Mutating a minibinder against lasso peptide biosynthesis B2 protein

The surface covered by this binder is a largely hydrophobic stretch of beta strands, bordered by helices and loops that carry several charged side chains. It belongs to lasso peptide biosynthesis B2 protein from Gammaproteobacteria. All structures here were predicted, and the binding outcomes were computed from them rather than measured.

Target sequence: MLRKLKTFQALPSEQKRLFLQAYRLLGTMRFAILTRKFKSLVSGLELHREAYEQQPLTEEDLATAHQIGWAVRKAAQFTPWQSTCLVQVLAAQHMLYQRGIAGAFYLGATNAGKSEQQQTLSAHAWLKCNRDFITGEPGHEQFTVVSTFSWL

Starting 68-residue minibinder: LLPQVLNLEKKIRIKKNFIDGFRARRKNGIPVSPTQKEFYGAFKELYPIDKADLKELEAEYAIELANQ

Backbone model:
């Protein structure tokens, strides 16, 4: 505990602010997912049924996006609730949108069953800005994109 | 075959696979992990859209195939 507090206190002020904002939003988004319809959580986003190609970002915006990704992933390690991949995507999306940084997140699915009668759907979510993964990169290759949501 | 026909076949296959997987999950029980439970809720809300999309894709495919 003391070692992690000292590590946090040694962070640059901007990383501290992003970490604390991410921590709060992970809680807010966890609560929202449990209490609201998914459609209402994404109502301000554009749903794409086909492949979506993102626009390039400035170097500054992309650097900020990566800092946000770090903050969300790091904060998720310390939340007392389950900060799932979907919770992390929604938290990161909110932080990016607040700063006018465009991006998209993806809902992926794969069937884990060995036959049609025993197939079960597994799912994952990840977020990208331009071509860069911001959250959810590990294991995303195993899933087929079924929905894409973009902003800006 | 034209590239449009091949592209439509791919889209139909992907959409059918998702729809079949969702139906199987619904039949076999709702997932217990927090992550999969959240996705089940999301996919349940999106499922009518995906069914309508499949119907449109199949109609488009039939038209494109007939034009071959």
């Amino acid at each position: 505990m003391l070692r992690k507090l000292k590590t946090f206190q040694a962070l640059p002020s901007e990383q501290k602010r992003l970490f604390l904002q991410a921590y709060r939003l992970l809680g807010t988004m966890r609560f929202a997912i449990l209490t609201r319809k998914f459609k209402s959580l994404v109502s301000g986003l554009e749903l794409h049924r086909e492949a979506y190609e993102q626009q390039p970002l400035t170097e500054e915006d992309l650097a900020t996006a990566h800092q946000i990704g770090w903050a969300v992933r790091k904060a998720a390690q310390f939340t007392p609730w389950q900060s799932t991949c979907l919770v992390q995507v929604l938290a990161a999306q909110h932080m990016l949108y607040q700063r006018g940084i465009a991006g998209a997140f993806y809902l992926g699915a794969t069937n884990a069953g060995k036959s049609e009668q025993q197939q079960t759907l597994s799912a994952h979510a990840w977020l990208k800005c331009n071509r860069d993964f911001i959250t959810g990169e590990p294991g995303h290759e195993q899933f087929t994109v079924v929905s894409t949501f973009s902003w800006l | 075959l034209l590239p449009q026909v091949l592209n439509l076949e791919k889209k139909i296959r992907i959409k059918k696979n998702f729809i079949d997987g969702f139906r199987a999950r619904r039949k076999n029980g709702i997932p217990v992990s927090p992550t999969q439970k959240e996705f089940y809720g999301a996919f349940k809300e999106l499922y009518p859209i995906d069914k309508a999309d499949l119907k449109e894709l199949e109609a488009e495919y039939a038209i494109e195939l007939a034009n071959q």

Each candidate was made from the best design so far and compared with it. Mutations always refer to the binder.

On the first prediction, Glu45Leu would make binding weaker. In binder helix 2, the glutamate had hydrogen-bonded to the backbone of target Phe38 and Lys39. Leucine still touched both residues but lost those bonds and the contact with target Lys37, which probably explains the decline. Glu45 stayed.

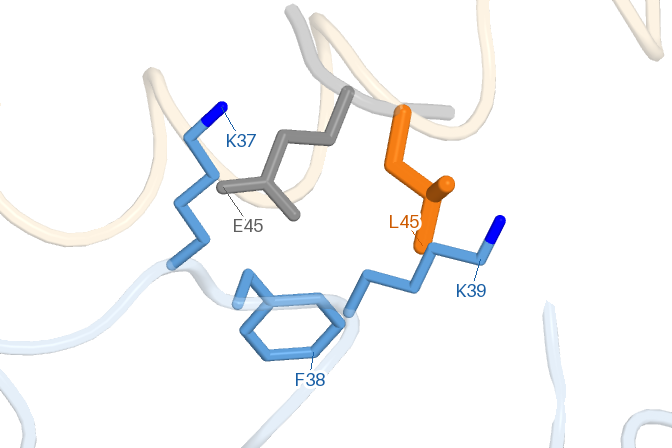
Glu45Leu, with the old side chain in gray, the new one in orange, and target Lys37, Phe38 and Lys39 in blue. Dashes in these pictures mark polar contacts in a single prediction; the description keeps to bonds found in a majority of the models.

The Ala42Val candidate, set against the starting design, was predicted to be a far stronger binder. Both side chains, on helix 2, rested against target Phe38, so the branched valine plausibly filled that hydrophobic space more completely. Nearby, binder Leu46 traded contact with target Phe149 for Lys39. Val42 was carried forward.

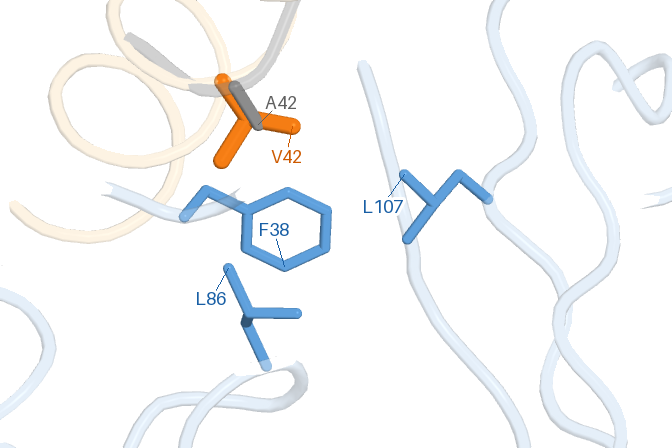
Ala42Val beside target Phe38, Leu86 and Leu107.

With Lys11Glu, the modelled interaction was reinforced. This helix 1 position gave up a salt bridge with target Glu50 and settled against target Val146. In the shifted pose, binder Gln4, Leu8 and Ile14 gained contacts with target Glu50, Arg49 and Ala109, respectively. The benefit may have come from reseating the helix. Glu11 was kept alongside Val42.

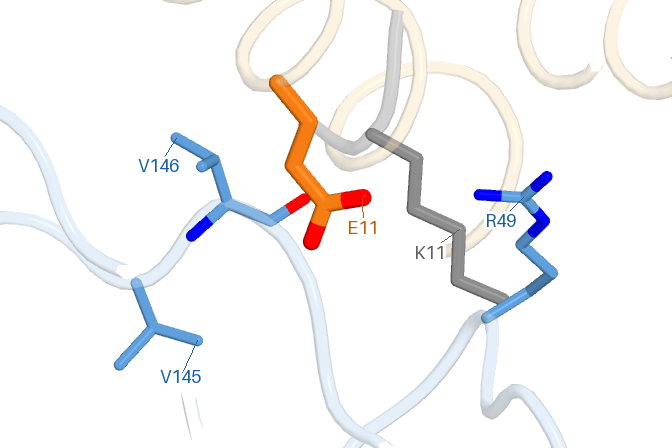
Lys11Glu near target Arg49, Val145 and Val146, with the old binder overlaid on the new pose.

Against the best design so far, Gln4Met was predicted to leave a much poorer binder. Glutamine, early in helix 1, had lain against target Glu50, whereas methionine found no steady partner. Binder Leu8 lost target Arg49, and binder Glu11 came close to target Glu50, where like charges probably repelled. The mutation was dropped.

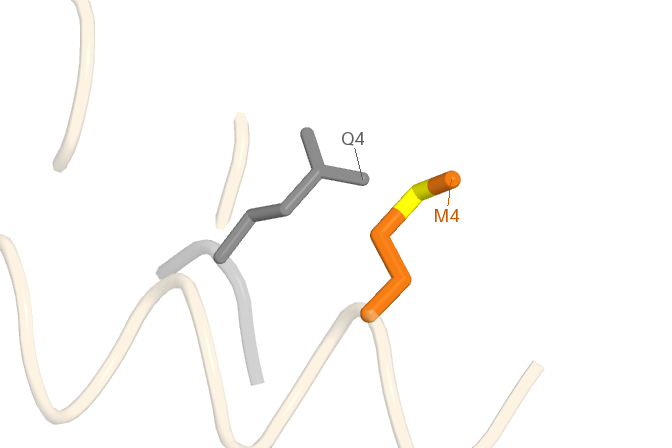
Gln4Met, with the old binder overlaid on the new pose and no target residue near enough to draw.

In the presence of Ile14Leu, predicted binding appeared unaffected. Leucine kept the helix 1 contacts with target Asn111, Thr144 and Val146, losing only Ala109. A similarly sized hydrophobic residue seemed sufficient, but offered no reason to replace Ile14.

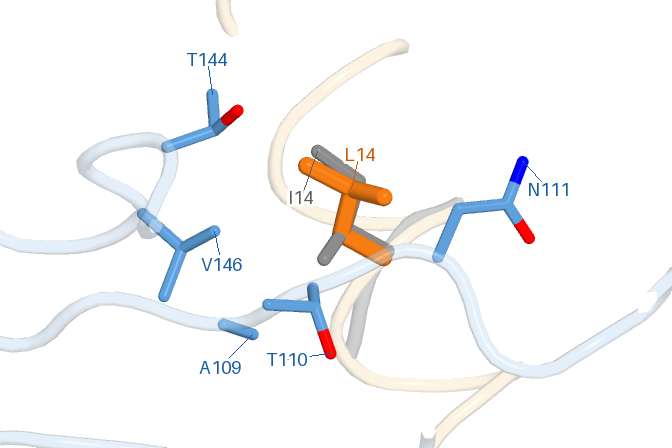
Ile14Leu among target Ala109, Asn111, Thr144 and Val146.

By the calculation, Ile49Val would make binding essentially no different, and it was not kept. Either residue on helix 2 only grazed target Lys39 and Arg49, leaving little packing to lose.

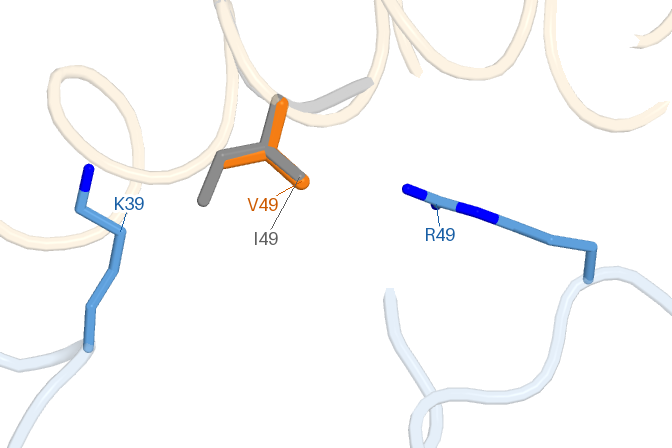
Ile49Val near target Lys39 and Arg49.

The Phe43Arg candidate was a weaker predicted binder than the best design so far and was discarded. The helix 2 ring had covered target Leu107, Ala109, Ala123 and Val146. Arginine exchanged that packing for a hydrogen bond to the backbone of target Gly108, probably poor compensation for placing a charge on a nonpolar patch.

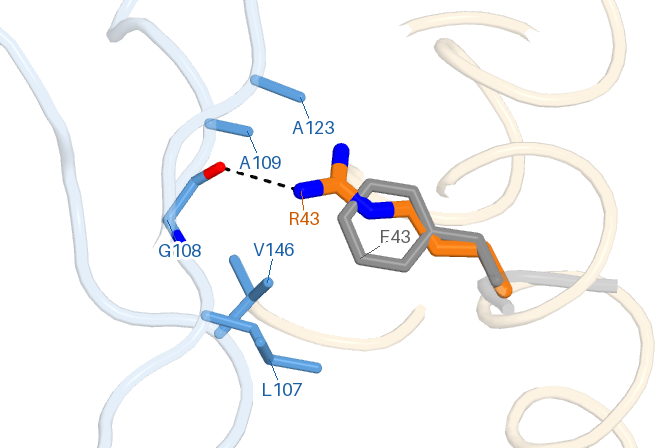
Phe43Arg with target Leu107, Gly108, Ala109, Ala123 and Val146.

Arg25His left the computed interaction undisturbed. Histidine preserved this helix 1 position's contact with target Leu121 and added Gln118, suggesting that arginine's full length was unnecessary. With no clear gain, Arg25 remained.

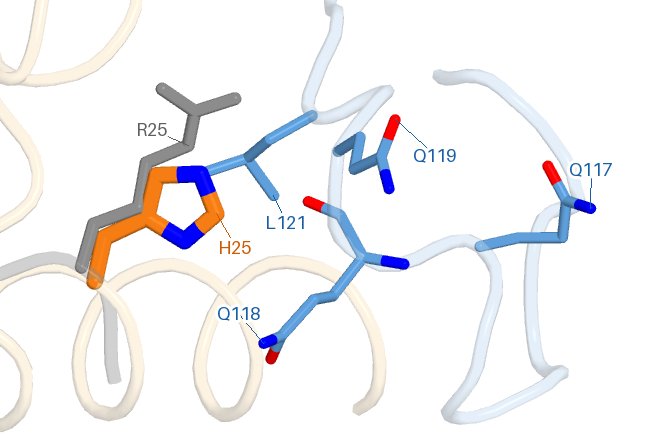
Arg25His beside target Gln118, Gln119 and Leu121.

Glu38Met was predicted to leave the binder about as good as before, and was not adopted. On helix 2, it removed a salt bridge to target Arg30 and a hydrogen bond to Thr84. Methionine still lay against target Ile33 and Thr84 and also reached Val87, so extra hydrophobic contact may have offset the polar losses.

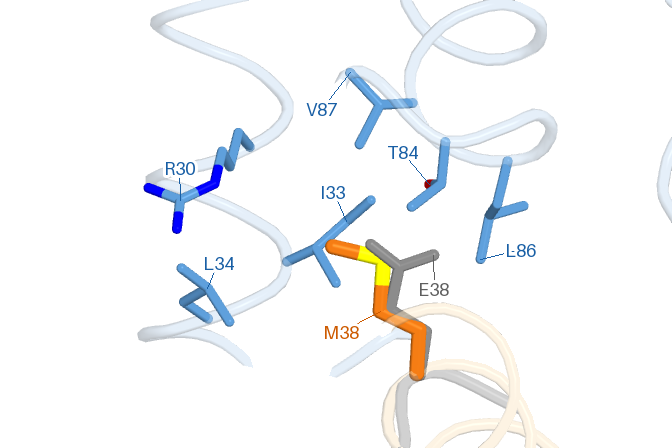
Glu38Met among target Arg30, Ile33, Thr84 and Val87.

With Arg25Gly present, modelled binding appeared greatly diminished. Glycine lost the packing against target Leu121 and only brushed Gln119, while binder Gln4, Leu8 and Glu11 lost their contacts at the far end of the helix. Glycine's flexibility may have unsettled helix 1, and new backbone hydrogen bonds elsewhere did not rescue the candidate.

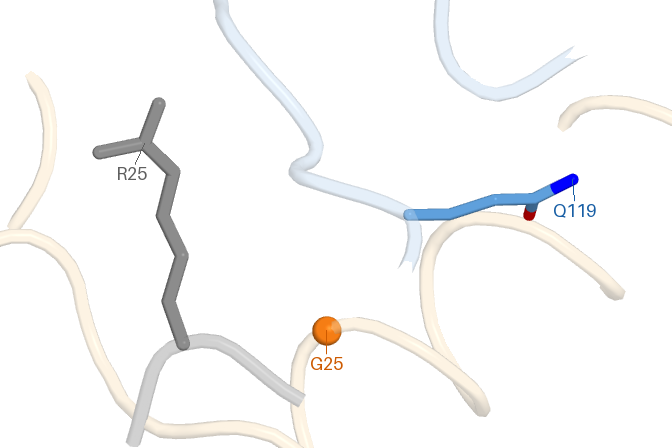
Arg25Gly near target Gln119, with the old binder overlaid on the new pose.

On this prediction, Ala24Gly would make no real difference to binding. Neither residue had a steady target contact, which may be why helix 1 tolerated glycine here but not one position along. Ala24 stayed.

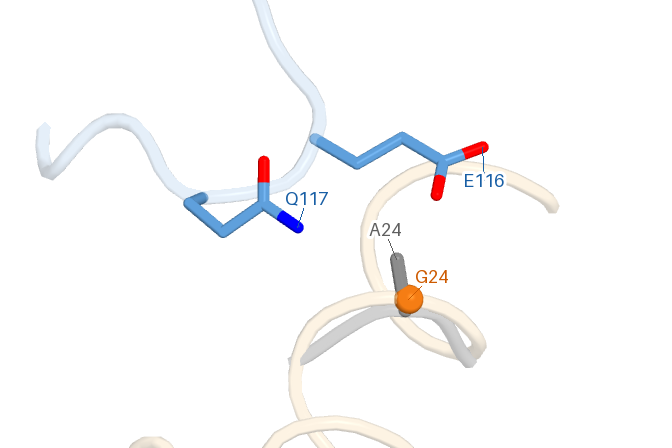
Ala24Gly near target Glu116 and Gln117.

Set against the best design so far, Thr35Asn was computed to be an equivalent binder and was left behind. Threonine, early in helix 2, had only skimmed target Thr84, Cys85 and Ala123, and asparagine just as lightly touched the latter two.

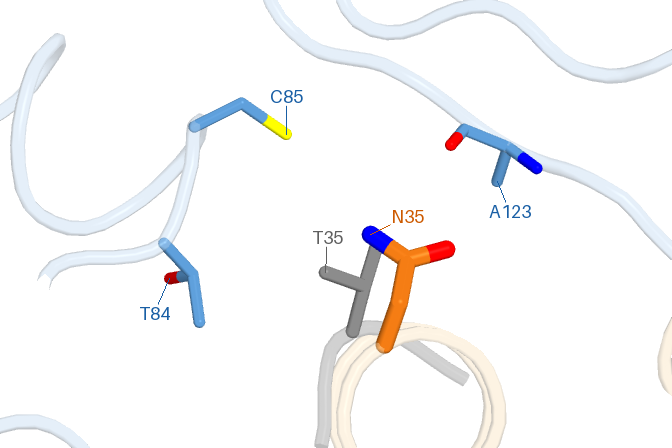
Thr35Asn with target Thr84, Cys85 and Ala123.

Due to Phe18Lys, the predicted interaction was severely undermined. The helix 1 ring had sat against target Leu121, Ser122 and Ala123. Lysine instead hydrogen-bonded to target Ser147 and the Val146 backbone, and binder Phe22 also lost target Leu121. The new bonds apparently could not replace that aromatic packing, so Phe18 was retained.

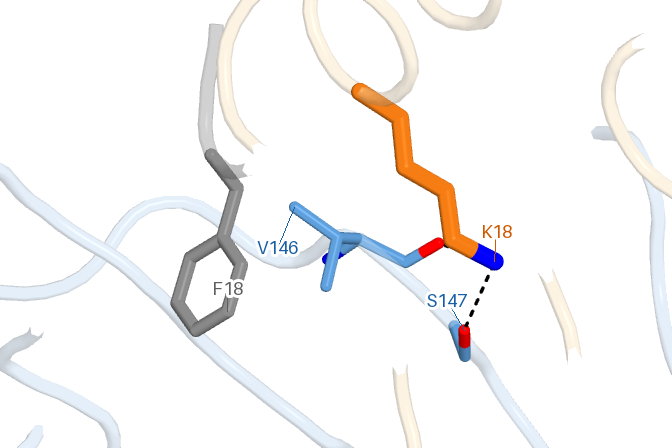
Phe18Lys beside target Val146 and Ser147, with the old binder overlaid on the new pose.

Val42Ile was expected to leave binding essentially unchanged. Isoleucine kept target Phe38 and reached Leu86, but binder Phe43 and Leu46 lost target Ala123 and Phe149, respectively. The added bulk seemed merely to redistribute packing along helix 2, and Val42 stayed.

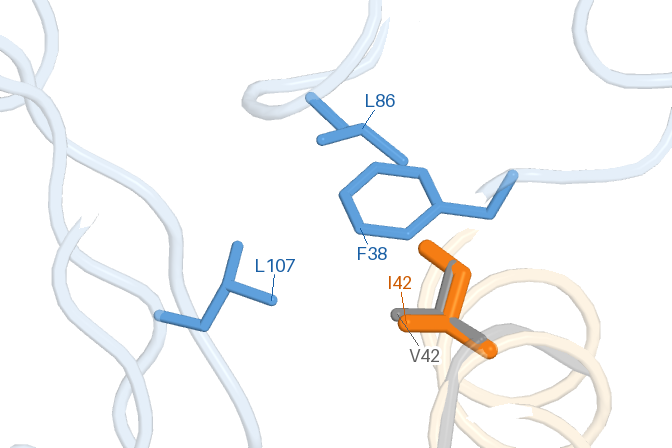
Val42Ile beside target Phe38, Leu86 and Leu107.

In the presence of Glu45Asp, computed binding appeared unaffected, and Glu45 remained. The shorter acid lost the hydrogen bond to the target's Lys39 backbone but kept the one to Phe38. Taken with the leucine result, this suggested that retaining some backbone bonding mattered more than side-chain length.

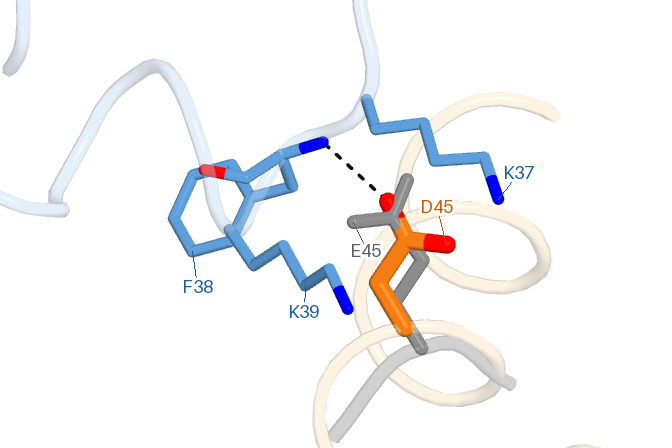
Glu45Asp with target Lys37, Phe38 and Lys39.

According to the prediction, Glu38Trp would make binding far weaker, and it was dropped. Glutamate had engaged target Arg30, Ile33 and Thr84, but the mutant could not be placed reliably, so no new contacts explain the result. Since flexible methionine was tolerated, the rigid indole may simply have been too large.

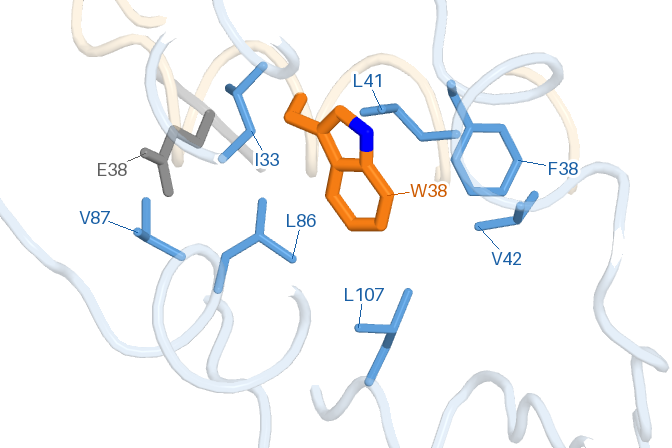
Glu38Trp with target Ile33, Phe38, Leu86 and Val87.

The Phe43Leu candidate was predicted to match the best design so far and did not replace it. Leucine gave up most of the ring's packing and only grazed target Val146, so the contacts do not explain the tolerance. It did suggest that arginine's polarity, more than loss of the ring, caused the earlier decline here.

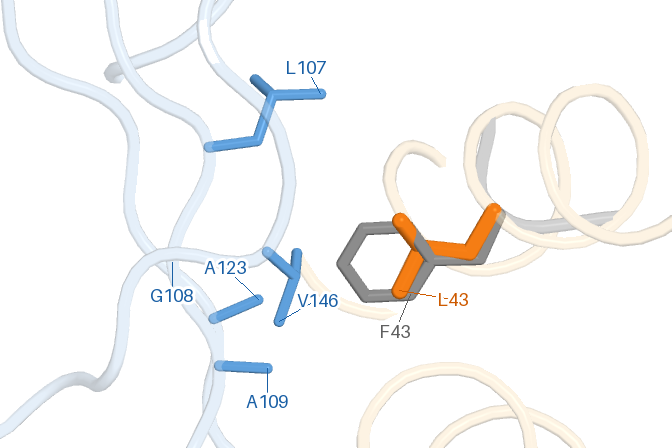
Phe43Leu with target Leu107, Ala109, Ala123 and Val146.

Owing to Arg25Phe, the modelled interaction was badly weakened, and Arg25 stayed. Phenylalanine kept target Leu121 and added Thr120, yet binder Gln4, Leu8 and Glu11 lost their contacts, and Glu11 approached the like-charged target Glu50. As with glycine, the damage seemed to lie in the seating of helix 1, whose distant contacts histidine had preserved.

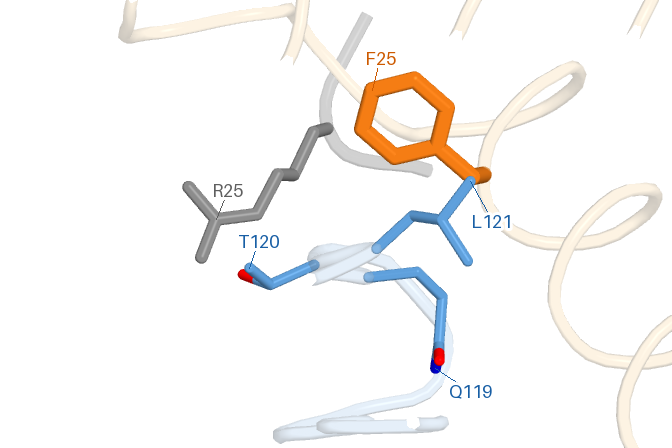
Arg25Phe near target Gln119, Thr120 and Leu121, with the old binder overlaid on the new pose.

Asn17Tyr was predicted to leave the binder neither better nor poorer, and was not kept. In the best design so far, this helix 1 asparagine had no steady partner. Tyrosine reached target Ala112, apparently too peripheral a contact to matter.

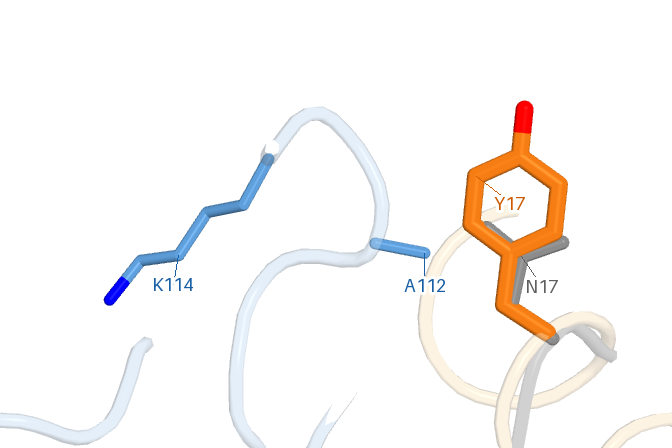
Asn17Tyr near target Ala112 and Lys114.

The best design overall was Lys11Glu+Ala42Val, predicted to bind far better than the start, with a confidently modelled interface.

Final sequence: LLPQVLNLEKEIRIKKNFIDGFRARRKNGIPVSPTQKEFYGVFKELYPIDKADLKELEAEYAIELANQ

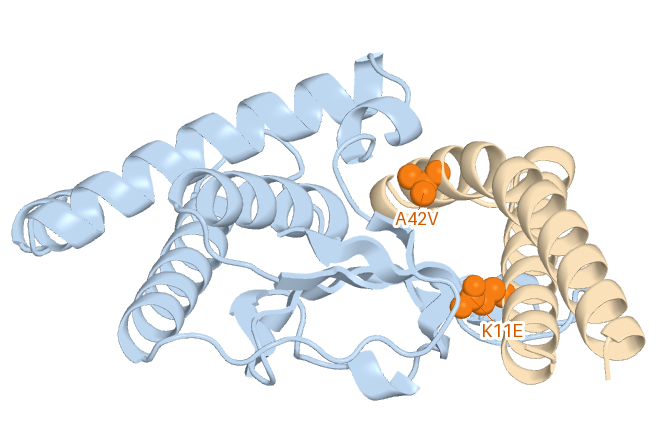
The final complex, with the target in pale blue, the binder in pale orange, and binder Glu11 and Val42 as orange spheres.

For this target, the predictions favored a hydrophobic center supplied by both binder helices. On helix 2, Phe39 and Phe43 covered the target strands around Leu107 and Ala123, although leucine also served at 43. Position 42 preferred valine or isoleucine to alanine against target Phe38. Helix 1 contributed isoleucine or leucine at 14 against target Val146, and Phe18 and Phe22 against target Leu121.

Around that center, the predictions favored an acid at binder position 45 to bond with the target backbone, glutamate or methionine at 38, and a helix 1 seated with Gln4, Glu11 and arginine or histidine at 25. Binder Asp50 and Asp53 formed salt bridges with target Arg49 but were never varied. The changes to avoid were positive residues at 18 or 43, leucine at 45, tryptophan at 38, methionine at 4, and glycine or phenylalanine at 25.